# Substitutions at the interface of a minibinder and ApaG

The target was protein ApaG from Shewanella denitrificans: MSFPIDSIKIKVESHFLAQQSSLLEGKYVFSYTVTIVNLSDINVTLKSRHWIITDANGAESQVKGPGVVGETPTIAPNNAYQYTSGTVFETPVGFMHGRYTMESGLGETFEASIPSFRLAMPGVMQ

The starting design was an 85-residue minibinder: MKEVRRRFALAEVHERYYTQRLKDLRREGKYPKGVKAAEKVLTLVYEAKKILKKMLRKGKKDEKGDKRARELEKEIKEIIHMYFI

In silico complex, binder last:
Amino acid sequence: MSFPIDSIKIKVESHFLAQQSSLLEGKYVFSYTVTIVNLSDINVTLKSRHWIITDANGAESQVKGPGVVGETPTIAPNNAYQYTSGTVFETPVGFMHGRYTMESGLGETFEASIPSFRLAMPGVMQ
Amino acid sequence: MKEVRRRFALAEVHERYYTQRLKDLRREGKYPKGVKAAEKVLTLVYEAKKILKKMLRKGKKDEKGDKRARELEKEIKEIIHMYFI
């Protein structure tokens, strides 16, 4: 009866936005593009997000909210949804991970894990 | 004064990023709450930058100004977290 959570595949790619950053002032702007693929045979709807954000100094913050970029998309079987957003770090390296709260077309609510990904200015070894 | 410079730099980054974000949101027409949120962020950033710039010019903090700037910075952060991360 439970939704096969492993059928939801999530990938994130990040990019350093040098033009919007201020390296002299220690502000590092990144975009990240999330791709969510539904490999199940049931519609799923993204309801809310929860981000855990960690900078290179170990400072952690959390962000929660409904939807993503103003949407609560429904992803049909064998289809994908993609969006891009951005954030500012005060270190040239940081990490994000989290989860989406999702609802299947049969009304079951579940969480899909967002894998940890690194956001780093090019050339940083950490 | 390093702290005040750091806060001013963040406000400048927010100004650049959300100026472009607002243009994109208006063009897309799909996120009216995001448009209002970006407009509010830019208004708050403008006010915060004025206060911080005055402190930088004087080379010292003003207690009333600093309290107001921190209130603005808190509200900016809350809006960004709710709507844009």

The site lay across target strands and their adjoining loops. Binder helix 1 faced target Q20, E25, K27, V29 and V88, a mixture of polar, charged and hydrophobic side chains. Binder Y31, in a loop, rested on target V69 and G70, while the end of helix 3 and the C-terminus offered backbone hydrogen bonds to target R49 and S85.

All structures and binding outcomes here came from prediction, not measurement. Each variant was built on the current lead, initially the starting design, and compared with it.

## Helices 1 and 3 against the target strands

Predicted affinity after V13A/M82K stood about level with that of the current lead, which was kept. The shorter A13 still touched target K27 but no longer reached V88, which binder L10 now contacted, perhaps in compensation. K82 kept the hydrogen bond to target R49, a backbone interaction that did not require methionine.

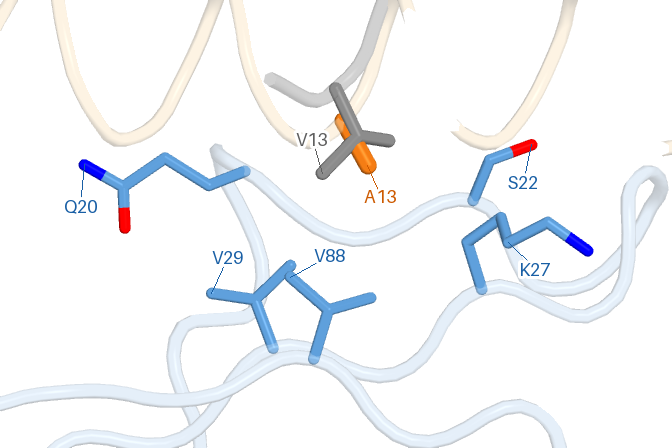
V13A near target K27, V29 and V88, with the old side chain gray, the new one orange and target residues blue. Only one of the repeated predictions is pictured each time, with dashes for its possible hydrogen bonds; the text follows the consensus of the predictions, so the two can differ.

The predicted effect of R6D/H81R on binding was an improvement, and this variant became the current lead. In helix 1, R6 had placed a positive charge beside target K27; D6 formed a salt bridge there, though it now faced the like charge of target E90. In helix 3, R81 kept histidine's contacts with target R49 and V63 and added a hydrogen bond to the Q62 backbone, plausibly through its longer reach. Either substitution could have supplied the gain.

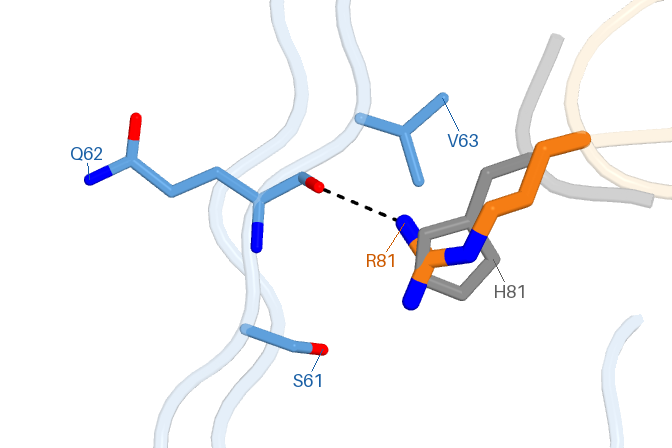
H81R beside target S61, Q62 and V63.

Predicted affinity for R5N/R16L was severely compromised, and the pair was dropped. Binder R5 had only grazed target E25, whereas R16 had hydrogen-bonded to the backbone of target Q20 and S21. A leucine side chain cannot make those bonds, so R16L was the likelier cause, but the variant could not be placed reliably on the target.

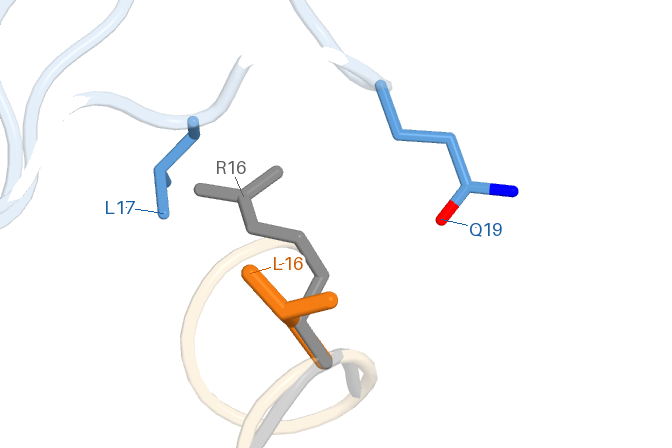
R16L with target L17 and Q19, the old binder laid onto the new pose.

Against the current lead, R5H/R21D/F84Y/I85P was computed to be far worse and was discarded. No dependable binding arrangement emerged. Binder R5 and R21 had made only marginal contacts, but the backbones of F84 and I85 had bonded to target S85 and R49, respectively. Proline restricts the backbone and might have distorted this terminal segment, although its effect was not isolated.

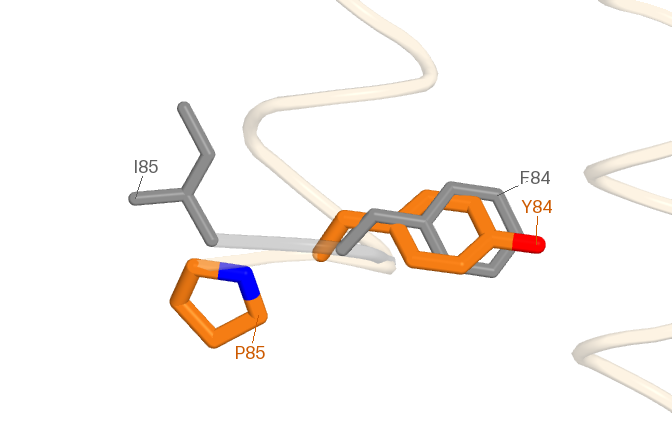
I85P and F84Y, the old binder laid onto the new pose, with no target residue close enough to draw.

## The aromatic contacts and their neighbours

Under D6K/Y17V/Q20T/F84I, the interface was predicted to become much weaker, so the current lead stayed. K6 lost the salt bridge to target K27. V17 still touched target Q20 and V29 but lacked tyrosine's contact with L17 and hydrogen bond to the G86 backbone. Binder position 20 remained peripheral, and I84 kept its backbone bond to target S85. Binder R81 also lost its bond to target Q62, so several losses may have added up.

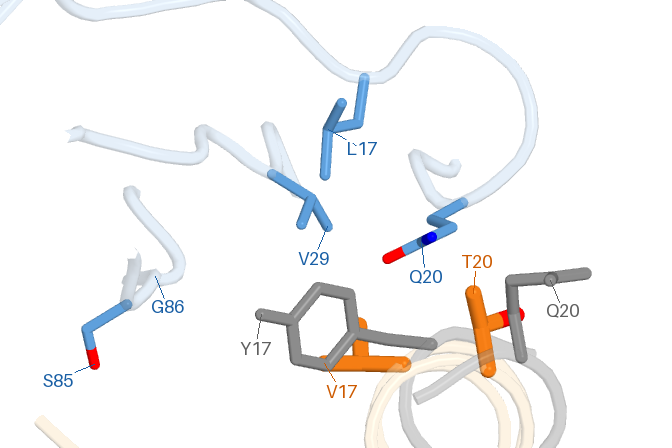
Binder Y17V and Q20T near target L17, Q20, V29 and G86.

Predicted affinity after Y31I/F84Q fell far below that of the current lead, and neither substitution was kept. Y31 had covered target V69 and G70 and hydrogen-bonded to the G70 backbone, a bond beyond an isoleucine side chain. Glutamine removed a hydrophobic ring that may have steadied the end of helix 3. Without a trustworthy model of the complex, both explanations remained tentative.

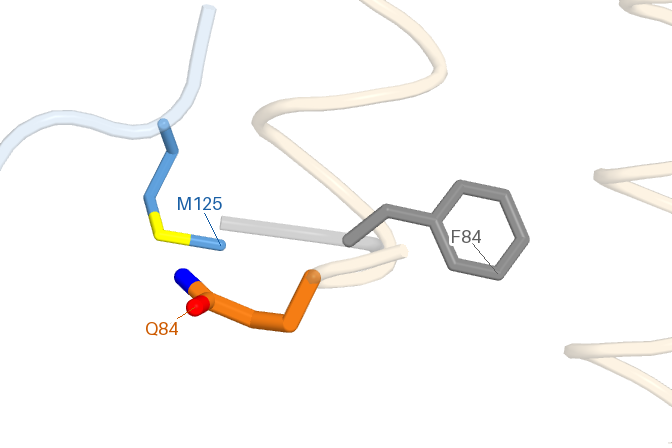
F84Q with target M125, the old binder superimposed on the new pose.

The modelled effect of A9R/Y17T was roughly neutral, leaving the current lead in place. R9 touched target E25, as alanine had. T17 retained contact with target Q20 but gave up L17, V29 and the G86 hydrogen bond, and binder D6 lost its salt bridge. New contacts from binder R21 to target S85 and binder Y31 to target E71 did not clearly explain why so much loss was tolerated.

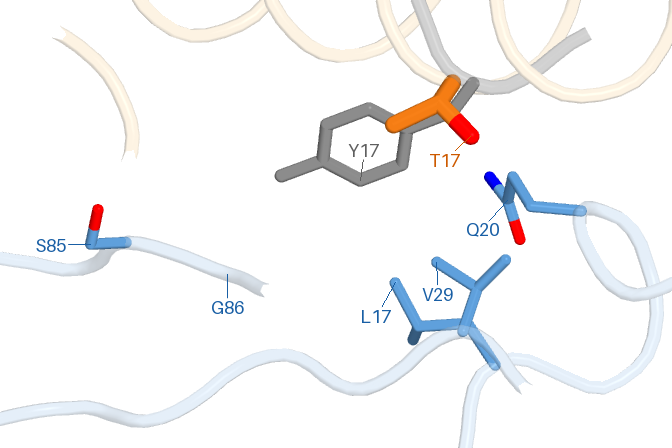
Y17T among target L17, Q20, V29 and G86.

For V13Y/R16T, expected affinity was badly compromised, and the variant was set aside. V13 had fitted against target K27 and V88, where tyrosine may have been too bulky. Threonine was probably too short to reproduce the bonds from binder R16 to target Q20 and S21. The binder's placement was too uncertain to confirm either idea.

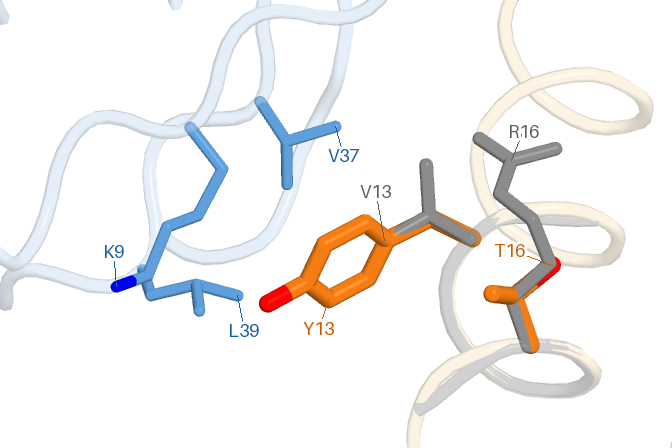
V13Y and R16T with target K9, V37 and L39, the old binder laid onto the new pose.

Compared with the current lead, D6R/V13A/Y17F/R21A was predicted to be about equivalent and was not adopted. R6 replaced the salt bridge to target K27 with a like-charge pairing, A13 only brushed the surface, and A21 made no lasting contact. F17 lacked the hydroxyl for a hydrogen bond but lay against target L17, V29 and G86. Binder R16 also lost its hydrogen bonds. New hydrophobic contacts, from binder L10 to target V88 and binder L25 to target V69, may have offset these losses.

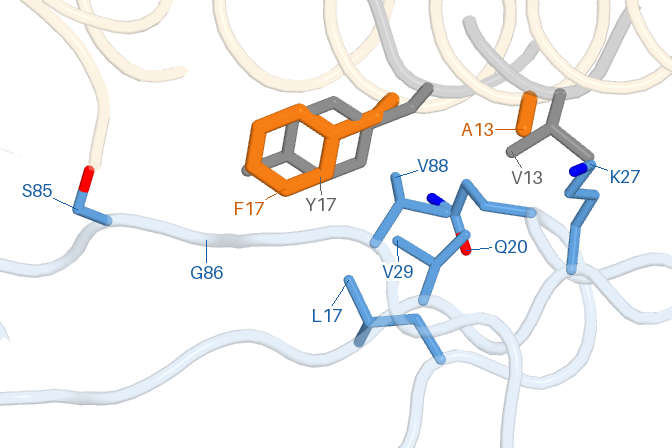
Y17F and V13A facing target L17, K27, V29, G86 and V88.

With V13Y/R81I, the modelled interface became far weaker, and the pair was rejected. The complex had no reliable geometry. Crowding by tyrosine at binder position 13 was again plausible, but so was the loss of R81's hydrogen bond to target Q62, which an isoleucine side chain could not supply.

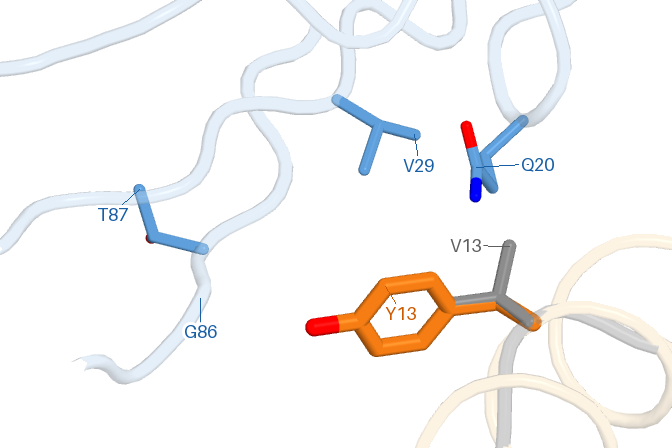
V13Y with target Q20, V29, G86 and T87, the old binder superimposed on the new pose.

Computed affinity after A9Y/Y17H stood far below that of the current lead, which was retained. Tyrosine added bulk where A9 had met target E25, and histidine put a smaller, more polar ring where Y17 had met target L17 and V29. No convincing bound arrangement was found. Since arginine at binder position 9 and threonine at 17 had been tolerated together, neither size nor polarity alone explained the result.

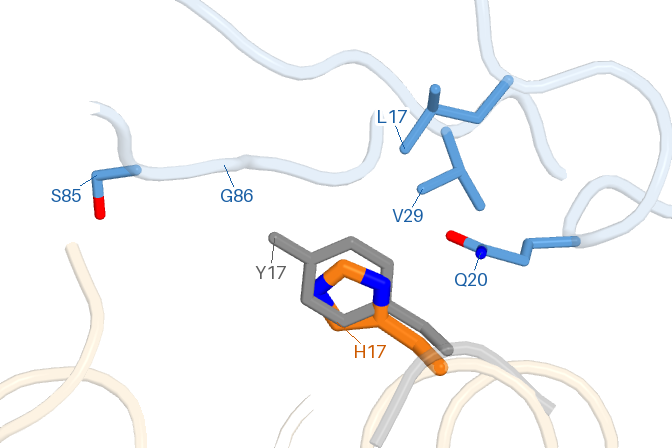
Y17H beside target L17, Q20, V29 and G86.

## The binder loop and the surrounding helices

The predicted effect of V13I/Y31M was a slight improvement, and this variant became the current lead. I13 touched target K27 but not V88. The flexible, hydrophobic M31 lay against target V69 and E71, giving up tyrosine's hydrogen bond to G70. Meanwhile, binder K33 met target G70, and binder Y83 gained a backbone-to-backbone hydrogen bond with target V69. A closer fit around this target loop may have accounted for the small gain.

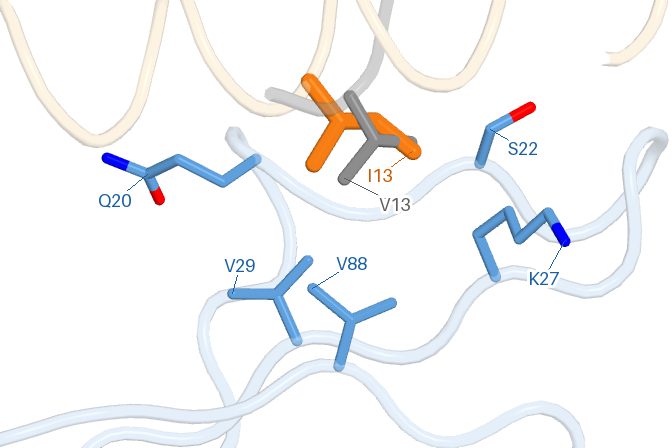
V13I near target K27, V29 and V88.

Predicted affinity for D6R/M31Y was heavily compromised, so the current lead stood. R6 traded the salt bridge with target K27 for a like-charge pairing, and Y31 contacted target V69 and G70 rather than V69 and E71. Along helix 1, R16 lost contact with target Q20, and Y17 lost target L17 and its bond to G86. Both restored residues had served in earlier leads, suggesting that their cost depended on the surrounding sequence.

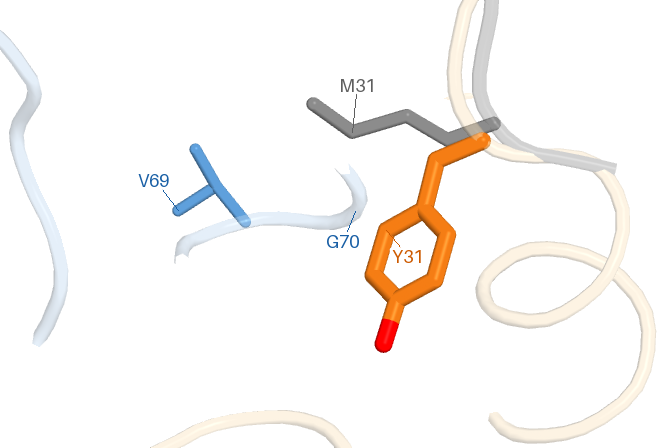
M31Y with target V69 and G70, the old binder laid onto the new pose.

Against the current lead, D6R/I13V/M31Y/M82E was computed to be better, and it took over that role. R6 only skimmed target E25 and K27, V13 kept its contact with K27, and Y31 lay against target V69 and E71. E82 lost methionine's contact with target P66 but preserved the backbone bond to R49, while binder R16 regained its bond to target S21.

Only I13V and M82E separated this variant from the preceding one, so together they accounted for the reversal. A negative charge near target R49 might have helped, although no salt bridge appeared there.

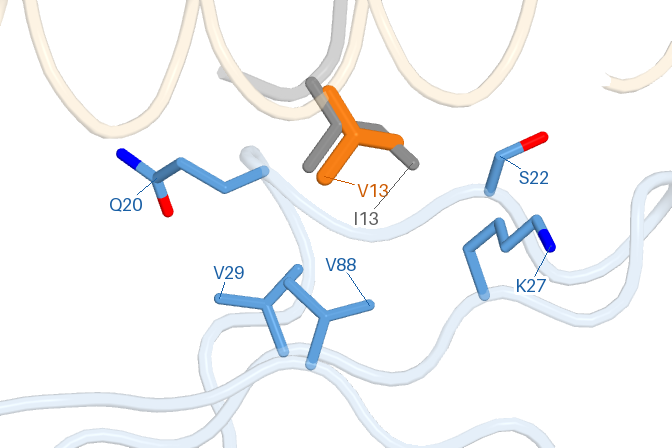
I13V near target K27, V29 and V88.

Under F8I/R27K/Y46I/Y83F, the interface was predicted to become neither appreciably stronger nor weaker, and the substitutions were not carried forward. Binder positions 8 and 27 in helix 1 and 46 in helix 2 had no persistent target contact before or after. F83 kept the backbone bond to target V69 and the contact with G70, neither of which needed a hydroxyl. Binder Y31 gained a hydrogen bond to target Y81, while binder Y17 lost its bond to target G86.

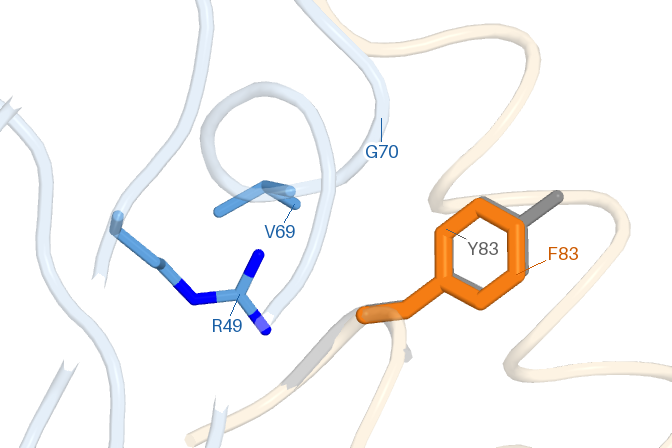
Y83F beside target R49, V69 and G70.

## The whole interface

The best design overall came from the D6R/I13V/M31Y/M82E variant: MKEVRRRFALAEVHERYYTQRLKDLRREGKYPKGVKAAEKVLTLVYEAKKILKKMLRKGKKDEKGDKRARELEKEIKEIIREYFI

With positions 6, 13 and 31 restored, it differed from the start only by H81R/M82E. Its predicted binding was far better than the starting design's, and its interface was modelled with confidence.

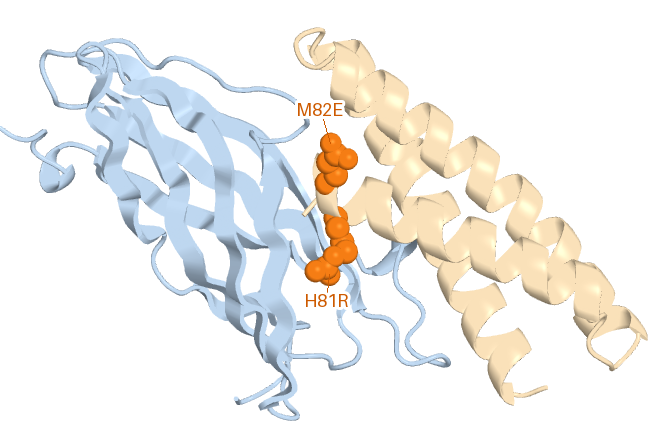
The final complex, with the target pale blue, the binder pale orange and the side chains changed by H81R/M82E as orange spheres.

The predictions favored a binder whose residues 81 to 85 presented their backbone to target R49, V69, S85 and G86. In that segment they preferred arginine at 81, reaching target Q62, paired with glutamate at 82; either tyrosine or phenylalanine served at 83. Along helix 1 they favored a compact hydrophobic residue at 13 against target K27 and a long hydrogen-bond donor, arginine, at 16 for the backbone of target Q19 to S21. Tyrosine or phenylalanine at binder position 17 covered target L17 and V29, though threonine was tolerated once. At binder position 31, tyrosine or methionine suited target V69, depending on context, and a salt bridge from position 6 was dispensable.

The predictions argued against tyrosine at binder position 13, replacing R16 or F84, isoleucine at 81 and proline at 85. Each of these appeared only alongside other substitutions, so their individual costs remained uncertain.